The target is a DUF1640 domain-containing protein from Bacteria, and the chain shown may be only one domain of it.

Target sequence: MHVPIEIYQLLEDRLGREEAKKVAESIEVSLAHLEERSREIAAQRKLEAKEELKHELRNELATKEDLANLRTELKEDIANVRTELKEDIANLRTDVIRMEARLERKFTILWLITLFTIVFLNQNALHFLARLLGLLK

The site runs along two helical stretches. The first, from about Ile89 to Leu121, starts with a mixed surface where the charged residues Arg93, Glu100 and Glu104 sit among Leu92, Val96 and Leu103. It then turns greasier through Phe107, Leu110, Trp111, Leu115 and Ile118. After a loop at Asn122, the second stretch adds Phe128, Leu129, Leu132, Leu133 and Leu136, with Arg131 as its main charge.

The binder is a 77-residue minibinder made of three helices.

Starting binder sequence: SDEEEIAEIIFRIAMQAGYMDPEDLEKFFKKVQEVAKEAGFSEDQQEFIAKKSSKMLEIQKAKVALKKIREELKKLQ

Backbone model:
């Protein structure tokens, strides 16, 4: 970066050629350092902005991943509960079938005991039984 | 023999009564009570028949209720 010719001419007019050259060189060196410093600051700010953006994106992605994992765990838990309920219902249905069979046996046994008792207690048992059989037609 | 005939009739009555729904079974037991009275059964014998009939009706109602529950459980599977 060079001192503009207009400023150099102003310096030359006031200081003479040799002193104006020294001052212009000093200004040019200072401007070069300022430009270098400015480029260093800009590069550092760009790097800092990239790092901040990376951090925010990683945090947002981690939160979405955590929600997805929770969703999967809840779906698995619901599926496990559904399976357990189906097994419990099947076991209960099996128990009900067994209870039905026990009641069928009790009904038959009670009926047989009742009718045999009546036969042993009564002289007209055959007429009674014949009439009962007629009612069941 | 007479004993074999009586036993066969008893088993047939017991089996046929087991297939009746509770409404029909209740009507049947009312008629059984009438037949017992007409046949000259003592009051004690009539009471015995009534008590046993009532218990058998309760068992039949319970059996039908369990069958209904079994069918509802099948729908959930």
């Amino acid at each position: 970066m060079h001192v503009p010719i207009e400023i150099y001419q102003l310096l030359e007019d006031r200081l003479g050629r040799e002193e104006a050259k020294k001052v212009a060189e000093s200004i040019e060196v200072s401007l070069a350092h300022l430009e270098e410093r400015s480029r260093e600051i800009a590069a550092q700010r760009k790097l800092e902005a990239k790092e901040e953006l990376k951090h925010e994106l990683r945090n947002e992605l981690a939160t979405k991943e955590d929600l997805a994992n929770l969703r999967t765990e809840l779906k698995e838990d619901i599926a496990n509960v559904r399976t357990e309920l189906k097994e419990d219902i099947a076991n209960l249905r099996t128990d009900v079938i067994r209870m039905e069979a026990r009641l069928e046996r009790k009904f038959t046994i009670l009926w047989l005991i009742t009718l045999f008792t009546i036969v042993f207690l009564n002289q007209n048992a055959l007429h009674f039984l014949a009439r009962l059989l007629g009612l069941l037609k | 023999s007479d004993e074999e005939e009586i036993a066969e009739i008893i088993f047939r009555i017991a089996m046929q009564a087991g297939y009746m729904d509770p409404e029909d079974l209740e009507k049947f037991f009312k008629k059984v009570q009438e037949v017992a009275k007409e046949a000259g059964f003592s009051e004690d014998q009539q009471e015995f028949i009534a008590k046993k009939s009532s218990k058998m009706l309760e068992i039949q109602k319970a059996k039908v209720a369990l069958k209904k529950i079994r069918e509802e459980l099948k729908k959930l599977q």

Helix 1 and helix 2 of the binder cover the greasy end of the site, while helix 3 runs along the first stretch, from Ile118 back to Ile89. Each variant below is compared with the parent, meaning the best design so far. Every structure and every binding outcome here is computed; none has been measured.

## Variant 1: Arg12→Tyr and Ile59→Asn

Put simply, Arg12→Tyr and Ile59→Asn together are predicted to make this binder stick to the target far less tightly. The parent stays as it is. Arg12, in helix 1, lies against the target's Leu133, and Ile59, in the middle of helix 3, fills space beside Leu103 and Phe107. With both mutations the model no longer settles on a trustworthy arrangement, so no new contacts can be read. A likely contributor is Asn59, which puts a polar side chain where the target offers greasy ones, but the pair can't be separated.

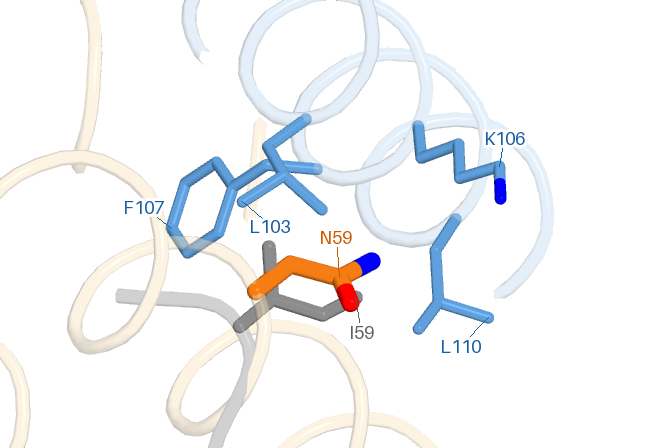
Close-up of Ile59→Asn, with the old side chain in gray, the new one in orange and the target's Leu103, Lys106, Phe107 and Leu110 in blue. These views use one predicted model apiece and draw its polar contacts as dashes; the text follows the consensus of the predictions, so the two can differ.

## Variant 2: Ala36→Leu and Ile59→Leu

Ala36→Leu and Ile59→Leu, taken together, are predicted to weaken binding to the target severely, and the parent is kept. Ala36 sits near the end of helix 2 and makes only a light contact with the target's Phe128. Ile59 again starts out against Leu103 and Phe107. Once more the computed complex is too uncertain to show what the new side chains do. Leu59 is as greasy as Ile59, so lost greasiness can't be the explanation at that position. Perhaps the larger side chain at position 36 is hard to fit, though the contacts can't confirm it.

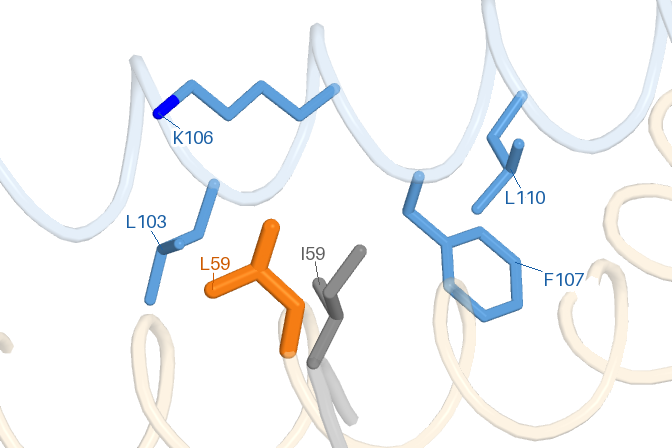
Close-up of Ile59→Leu beside the target's Leu103, Lys106, Phe107 and Leu110.

## Variant 3: Ile13→Val, Gln60→His, Lys63→Arg and Gln77→Asn

The variant of the binder with Ile13→Val, Gln60→His, Lys63→Arg and Gln77→Asn is predicted to lose affinity, and the parent remains in place. In helix 1, Ile13 reaches five target residues: Trp111, Leu115, Leu129, Leu133 and Leu136. Val13 keeps Trp111, Leu115 and Leu136 but gives up the other two. In helix 3, His60 still touches Phe107, while Arg63 holds Leu103 but trades Glu104 for Phe107. Asn77, at the chain's end, keeps only a slight touch on Arg93. Elsewhere, the binder's Ala17 and Leu25 lose Phe107, and Phe28 loses Trp111. The shorter Val side chain probably fills the pocket less well, but three other mutations share the result.

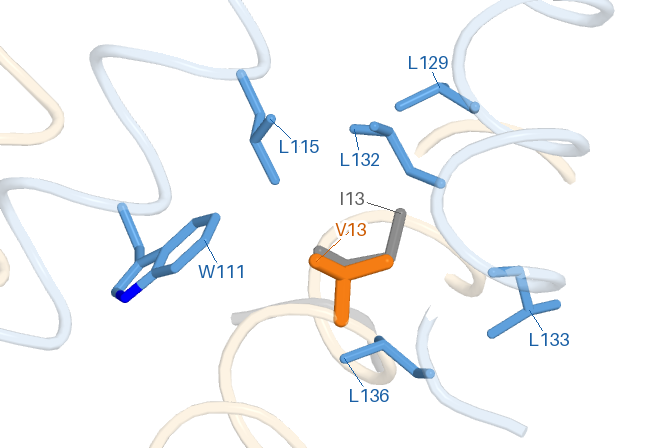
Close-up of Ile13→Val among the target's Trp111, Leu115, Leu129, Leu132, Leu133 and Leu136.

## Variant 4: Met56→Gly and Leu66→Met

Were the binder to take on Met56→Gly and Leu66→Met, the expected result would be an improvement in binding. This variant becomes the new parent. Met56, in helix 3, begins against the target's Phe107, Leu110, Trp111 and Thr114; Gly56, with no side chain to offer, only grazes the first three. Met66, further along the same helix, keeps all of Leu66's contacts: Val96, Met99 and Glu100. Around them, the binder's Phe29 gains Phe107 and Ala62 gains Leu103, while Ile13, Ala17 and Phe28 let go of Trp111. The contact list shrinks in places, so it doesn't explain the gain. Removing the bulk of Met56 may let the helices settle differently, but that is a guess.

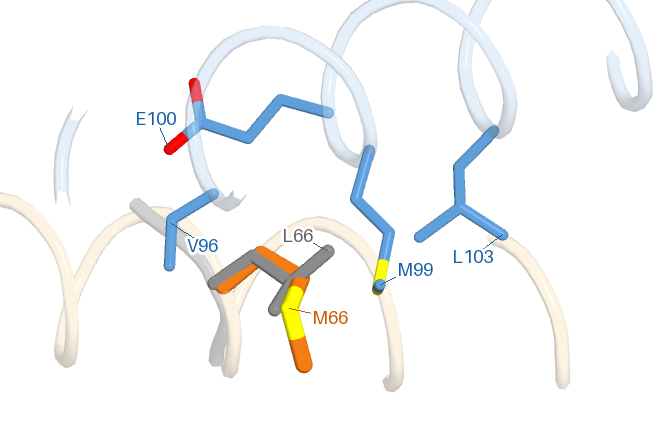
Close-up of Leu66→Met beside the target's Val96, Met99, Glu100 and Leu103.

## Variant 5: Ile9→Tyr, Met20→Arg, Lys55→Ile and Lys67→Tyr

Ile9→Tyr, Met20→Arg, Lys55→Ile and Lys67→Tyr against this target: strongly unfavorable, by prediction. The parent is unchanged. Ile9, in helix 1, nestles against the target's Leu129 and Leu133. Met20, in the loop after that helix, scarcely meets Leu136. In helix 3, Lys55 lies on Leu110, and the backbone of Lys67 hydrogen-bonds to Glu100. The model finds no dependable placement for the variant, so what replaces these contacts is unknown. Tyr9 is much bulkier than Ile9 and brings a polar hydroxyl to a leucine-lined spot, which may well hurt, but any of the four could be responsible.

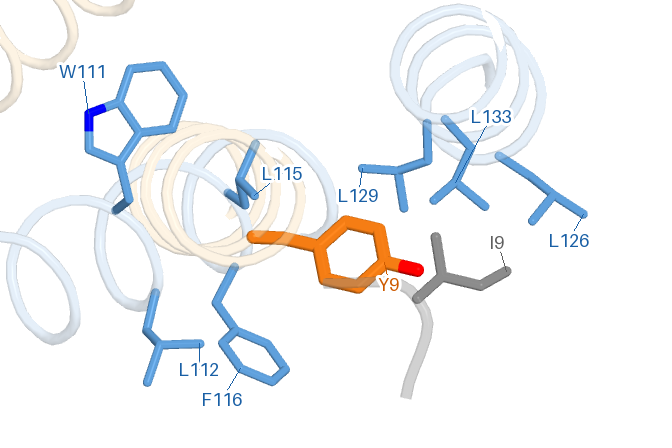
Close-up of Ile9→Tyr among the target's Trp111, Leu112, Leu115, Phe116, Leu126, Leu129 and Leu133.

## Variant 6: Ala17→Met, Phe48→Met, Lys52→Asn and Lys67→Ala

The form of the binder with Ala17→Met, Phe48→Met, Lys52→Asn and Lys67→Ala is predicted to grip the target more tightly, and it is carried forward as the new parent. In helix 1, Ala17 touches only Phe107; the longer Met17 touches Trp111 as well. In helix 3, Met48 keeps Phe48's contact with Thr117 but exchanges Thr114 for Ile118. Lys52 lies against Thr114, whereas Asn52 hydrogen-bonds to it and also contacts Leu110. Ala67 keeps the backbone hydrogen bond to Glu100. Nearby, the binder's Gln45 gains Leu121 and Lys55 loses Leu110. The added reach of Met17 over aromatic Trp111 plausibly helps, but nothing here isolates one mutation from the other three.

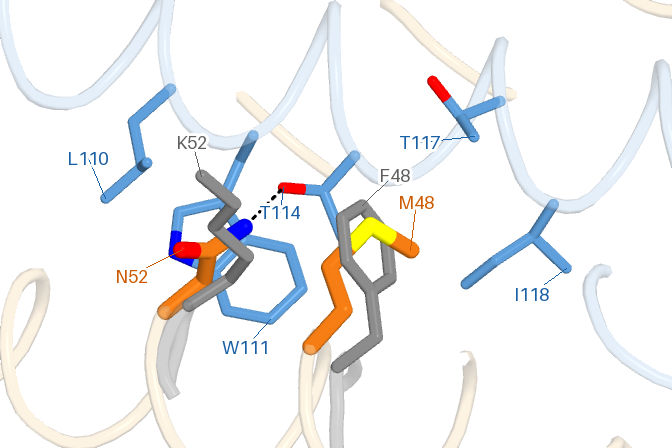
Close-up of Phe48→Met and Lys52→Asn beside the target's Leu110, Trp111, Thr114, Thr117 and Ile118.

## Variant 7: Ala67→Gln and Leu73→Gln

Put simply, Ala67→Gln and Leu73→Gln are predicted to make this binder stick to the target less tightly, so the parent holds. Both positions are in helix 3. Ala67 has its backbone hydrogen bond to Glu100; Gln67 still hydrogen-bonds to that residue and also rests against it. Leu73 covers the target's Ile89, Leu92 and Arg93, but Gln73 keeps only Arg93. The binder's Arg70 also loses its packing on Arg93, despite small gains elsewhere. The likeliest reason is that polar Gln73 is a poor match for Ile89 and Leu92, although Gln67 came along with it.

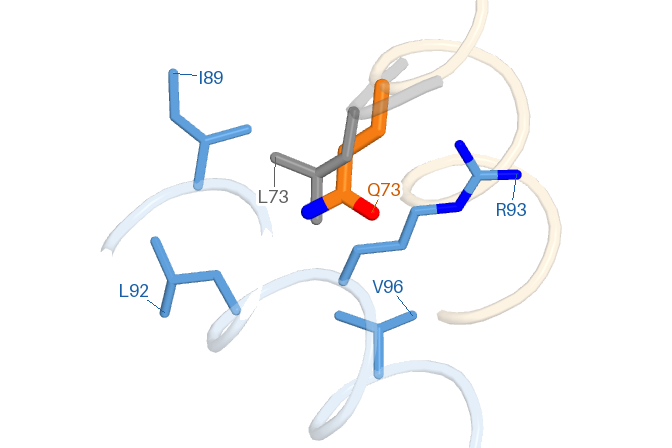
Close-up of Leu73→Gln beside the target's Ile89, Leu92, Arg93 and Val96.

## Variant 8: Phe11→Leu and Leu25→Phe

Phe11→Leu combined with Leu25→Phe is predicted to weaken binding to the target, and the parent stays. Phe11, in helix 1, sits on Leu112, which the smaller Leu11 hardly reaches. Leu25, at the start of helix 2, contacts Phe107; Phe25 keeps that and adds Trp111. The addition has a price nearby, because the binder's Phe29 loses its own hold on Phe107, and Gln45 loses Leu121. One reading is that Leu11 is simply too small to cover Leu112, but the swap at position 25 could matter just as much.

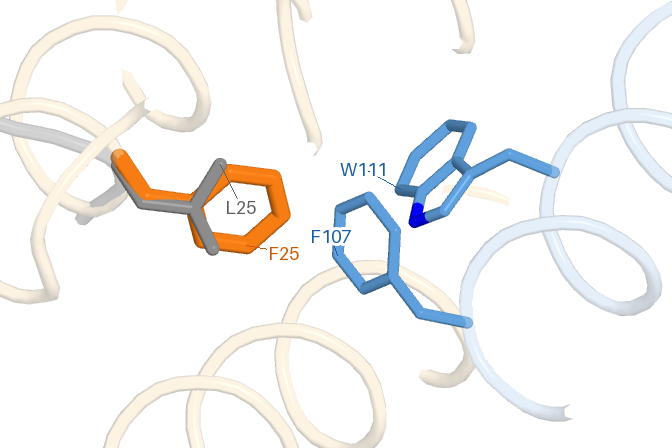
Close-up of Leu25→Phe beside the target's Phe107 and Trp111.

## Variant 9: Met66→Leu and Arg70→Lys

The variant with Met66→Leu and Arg70→Lys roughly keeps its affinity, according to the prediction, and the parent is retained. Leu66 touches the same three target residues as Met66: Val96, Met99 and Glu100. Arg70 forms a salt bridge with Glu100, packs along Arg93 and Ile97, and has a backbone hydrogen bond to Arg93. Lys70 loses that hydrogen bond but keeps the salt bridge and the packing, and gains Val96. The near-tie makes sense if the positive charge facing Glu100 is what counts most at position 70, since both side chains carry it.

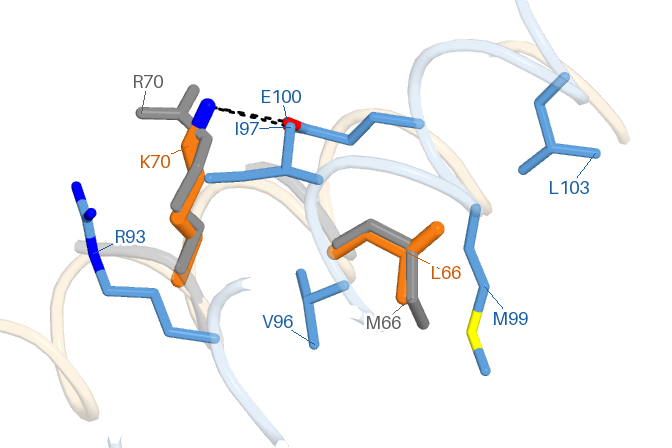
Close-up of Arg70→Lys and Met66→Leu beside the target's Arg93, Val96, Ile97, Met99, Glu100 and Leu103.

## Variant 10: Ile6→Val and Gly18→Asn

Were the binder to take on Ile6→Val and Gly18→Asn, the predicted result would be next to no change in binding. The parent carries on. Ile6, near the start of helix 1, meets Val119, and so does Val6. Gly18, near the end of that helix, has only a faint contact with Phe107; Asn18 packs there properly and hydrogen-bonds to Thr108. Against this, the binder's Phe11 loses Leu112 and Ala62 loses Leu103. The new polar contact may be offset by those losses, which would fit the flat outcome.

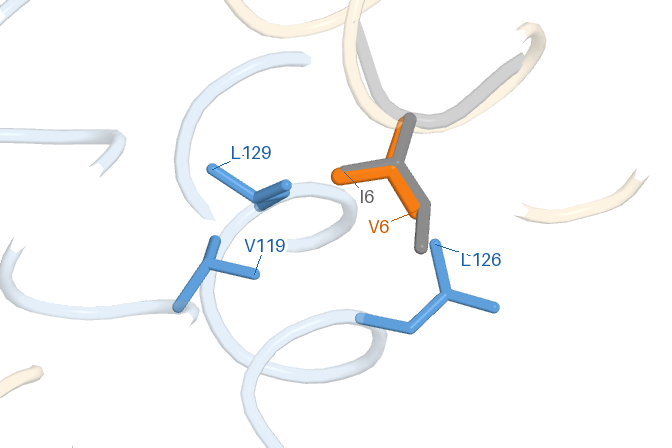
Close-up of Ile6→Val beside the target's Val119, Leu126 and Leu129.

## Variant 11: Phe11→Tyr and Gln45→Ser

Phe11→Tyr and Gln45→Ser against this target: no clear effect predicted, and the parent is not replaced. Tyr11 rests on Leu112 just as Phe11 does, so the aromatic ring is kept. Gln45, early in helix 3, touches Leu121 and hydrogen-bonds to Asn122. The shorter Ser45 gives up Leu121 but keeps the hydrogen bond. The backbone of the binder's Ser42 adds another to Asn122, while Met48 shifts from Ile118 to Thr114. Keeping both the ring and the polar link to Asn122 probably accounts for the small difference.

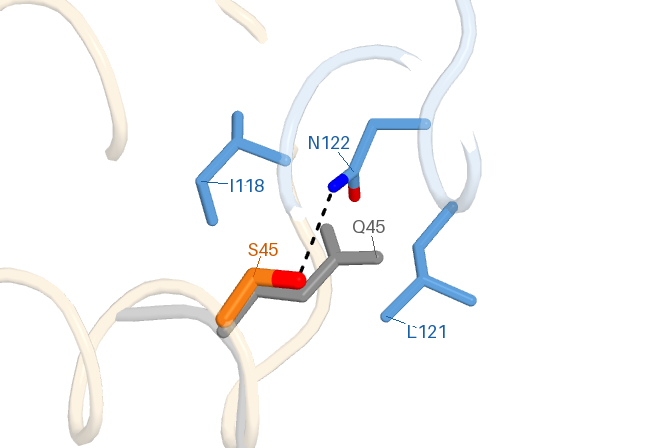
Close-up of Gln45→Ser beside the target's Ile118, Leu121 and Asn122.

## Variant 12: Gly56→Pro and Lys74→Arg

The form with Gly56→Pro and Lys74→Arg is predicted to grip the target far less tightly, leaving the parent in place. Gly56 lies in the middle of helix 3, brushing Phe107, Leu110 and Trp111. Lys74, near the helix's end, packs on Arg93 even though both are positively charged. The model can't place this variant with any confidence. Proline is well known to disrupt the middle of a helix, so Pro56 is the natural suspect; Arg74 at least preserves the charge of Lys74.

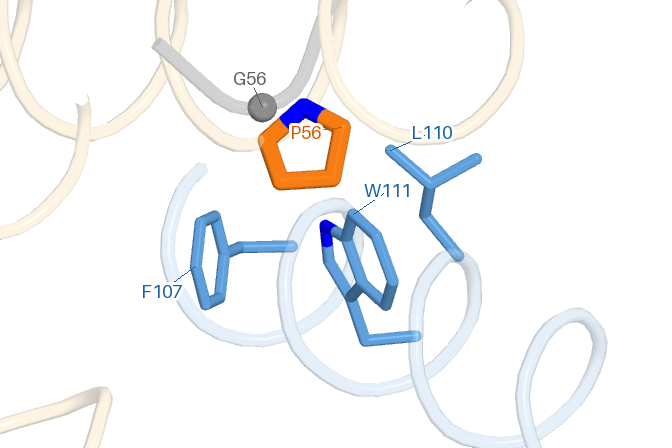
Close-up of Gly56→Pro beside the target's Phe107, Leu110 and Trp111.

## Variant 13: Ile9→Trp and Ala36→Phe

Put simply, Ile9→Trp and Ala36→Phe are predicted to make this binder stick to the target far less tightly, and the parent survives. Ile9 sits against Leu129 and Leu133, and Ala36 lightly meets Phe128. Both mutations bring in a large aromatic ring, and the predicted complex again becomes too unsure to interpret. Sheer size is a reasonable explanation, but whether it matters at position 9, position 36 or both can't be told.

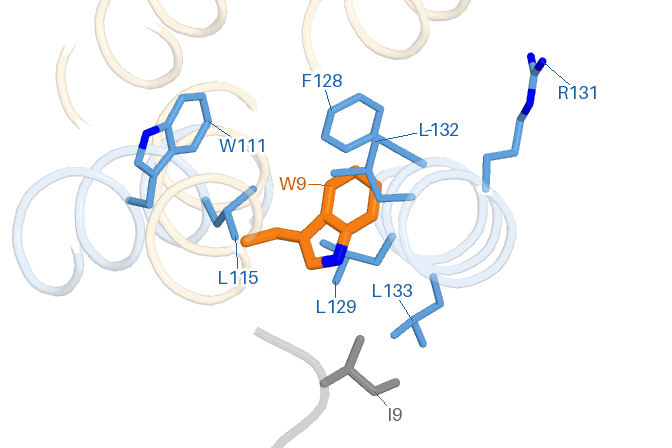
Close-up of Ile9→Trp among the target's Trp111, Leu115, Phe128, Leu129, Arg131, Leu132 and Leu133.

## Variant 14: Asn52→Phe and Ala67→Lys

Asn52→Phe with Ala67→Lys is predicted to weaken binding to the target greatly, so the parent remains. Asn52 packs on Leu110 and hydrogen-bonds to Thr114. Phe52 touches both residues but has lost the hydrogen bond. Lys67, the residue the starting design had here, keeps the backbone hydrogen bond to Glu100. Farther off, the binder's Phe29 loses Phe107, Gln45 loses Leu121 and Met48 loses Ile118. The bulky ring at position 52 may push neighbors out of place, although the contacts alone don't prove it.

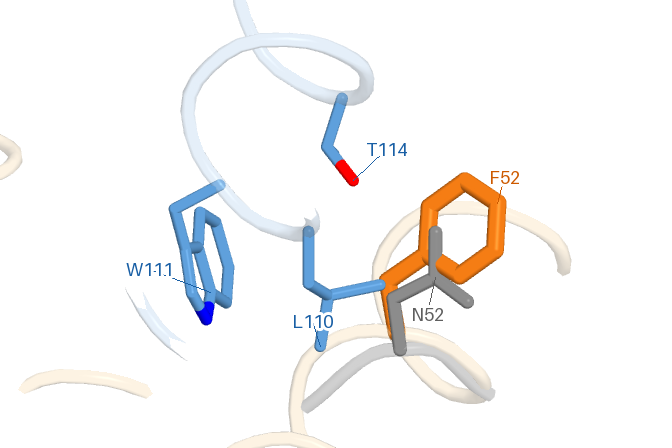
Close-up of Asn52→Phe beside the target's Leu110, Trp111 and Thr114.

## Variant 15: Phe29→Ser and Gly56→Ala

The variant with Phe29→Ser and Gly56→Ala is predicted to lose a great deal of affinity, and the parent is kept. Phe29, in helix 2, packs on both Phe107 and Trp111; Ser29 has just a passing contact with Trp111. Ala56, by contrast, gains real packing on those same two residues. The binder's Lys31 loses Leu135, Val32 loses Phe128 and Ala62 loses Leu103. Trading a large aromatic side chain for a small polar one beside two aromatic target residues is the probable cause, but Ala56 isn't cleared.

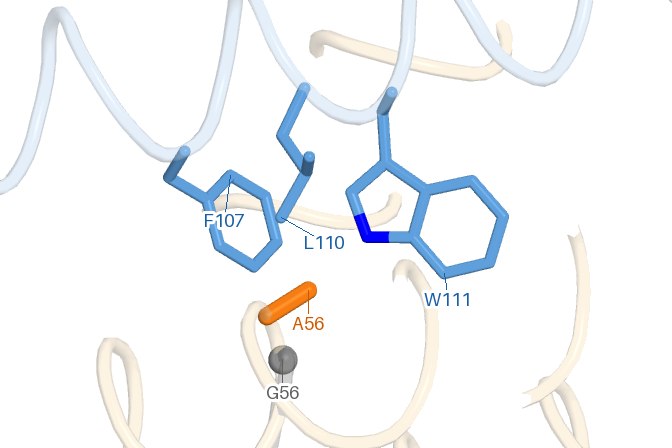
Close-up of Gly56→Ala beside the target's Phe107, Leu110 and Trp111.

## Variant 16: Val35→Glu, Ala36→Gln, Met48→Tyr and Gln60→Met

Were the binder to take on Val35→Glu, Ala36→Gln, Met48→Tyr and Gln60→Met, the model expects about the same binding as before. The parent is not replaced. Val35, in helix 2, packs on Phe128 and Arg131. Glu35 does too, and adds a salt bridge with Arg131, but the binder's Glu38 loses its own. Gln36 stays at the edge of Phe128. Tyr48 swaps Ile118 for Thr114, and Met60 packs on Phe107, which Phe29 gives up. One salt bridge replacing another would fit a level result.

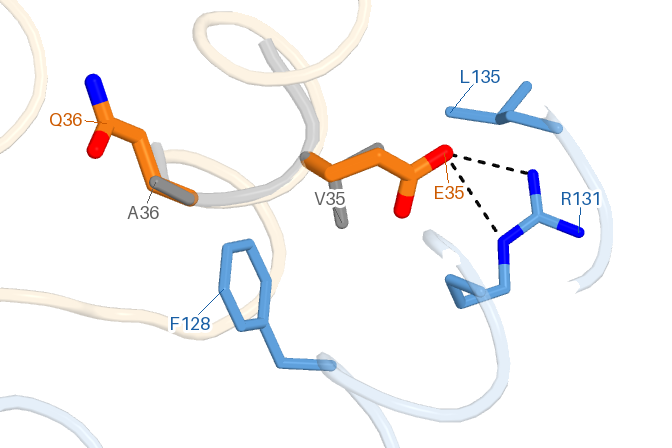
Close-up of Val35→Glu and Ala36→Gln beside the target's Phe128, Arg131 and Leu135.

## Variant 17: Ile49→Trp and Asn52→Trp

Ile49→Trp and Asn52→Trp against this target: strongly unfavorable, the model predicts, so the parent stands. Ile49, in helix 3, touches Ile118 alone, while Trp49 spreads over Trp111, Thr114, Ile118 and Phe128. Trp52 holds Leu110 and Thr114 without Asn52's hydrogen bond. Yet the binder's Phe29 loses Phe107, Gln45 loses Leu121, and Ala67 loses its backbone hydrogen bond to Glu100. Two large rings probably crowd this part of the interface, gaining contacts locally while costing them elsewhere.

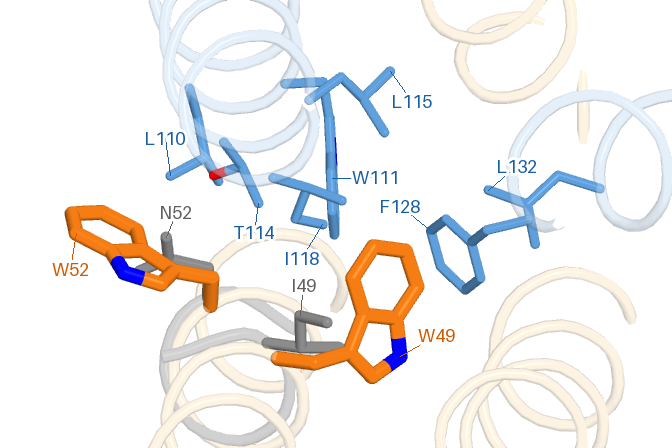
Close-up of Ile49→Trp and Asn52→Trp among the target's Leu110, Trp111, Thr114, Leu115, Ile118, Phe128 and Leu132.

## The best design

The best design is the parent set by variant 6. It differs from the start by Ala17→Met, Phe48→Met, Lys52→Asn, Met56→Gly, Leu66→Met and Lys67→Ala, and it is predicted to bind far better than the start.

Final binder sequence: SDEEEIAEIIFRIAMQMGYMDPEDLEKFFKKVQEVAKEAGFSEDQQEMIAKNSSKGLEIQKAKVAMAKIREELKKLQ

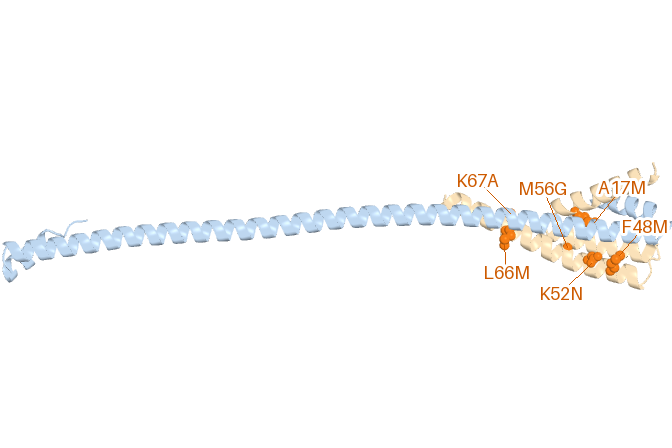
The whole final complex, with the target in pale blue, the binder in pale orange and the side chains that differ from the start as orange spheres.

## What this target wants from a binder

The predictions favor a greasy, closely fitted surface over the target's Phe107, Trp111 and the leucines from Leu129 to Leu136. On the binder, positions 9, 13, 29 and 59 carry much of it. Isoleucine is the favored choice at 9, 13 and 59, and phenylalanine at 29. Every replacement tried at these positions falls in a variant that scores worse, though always with companions. Position 11 seems to suit an aromatic residue, as Tyr is tolerated there.

Along helix 3, the predictions favor a modest polar residue at 52, near Thr114, and glycine at 56. Position 66 accepts Met or Leu beside Val96 and Met99, position 70 wants a positive charge facing Glu100, and position 73 appears to need a greasy side chain over Ile89 and Leu92. Position 45 can be short, provided it still reaches Asn122.

What to avoid is mostly bulk in tight places: large aromatics at 9 and 52, and probably Leu or Phe at 36, where Gln is tolerated. Proline in the middle of helix 3 also looks risky. Finally, more contacts at one position don't guarantee a better predicted binder if neighboring side chains lose theirs. Because most mutations were tested in company, these are leanings to test, not rules.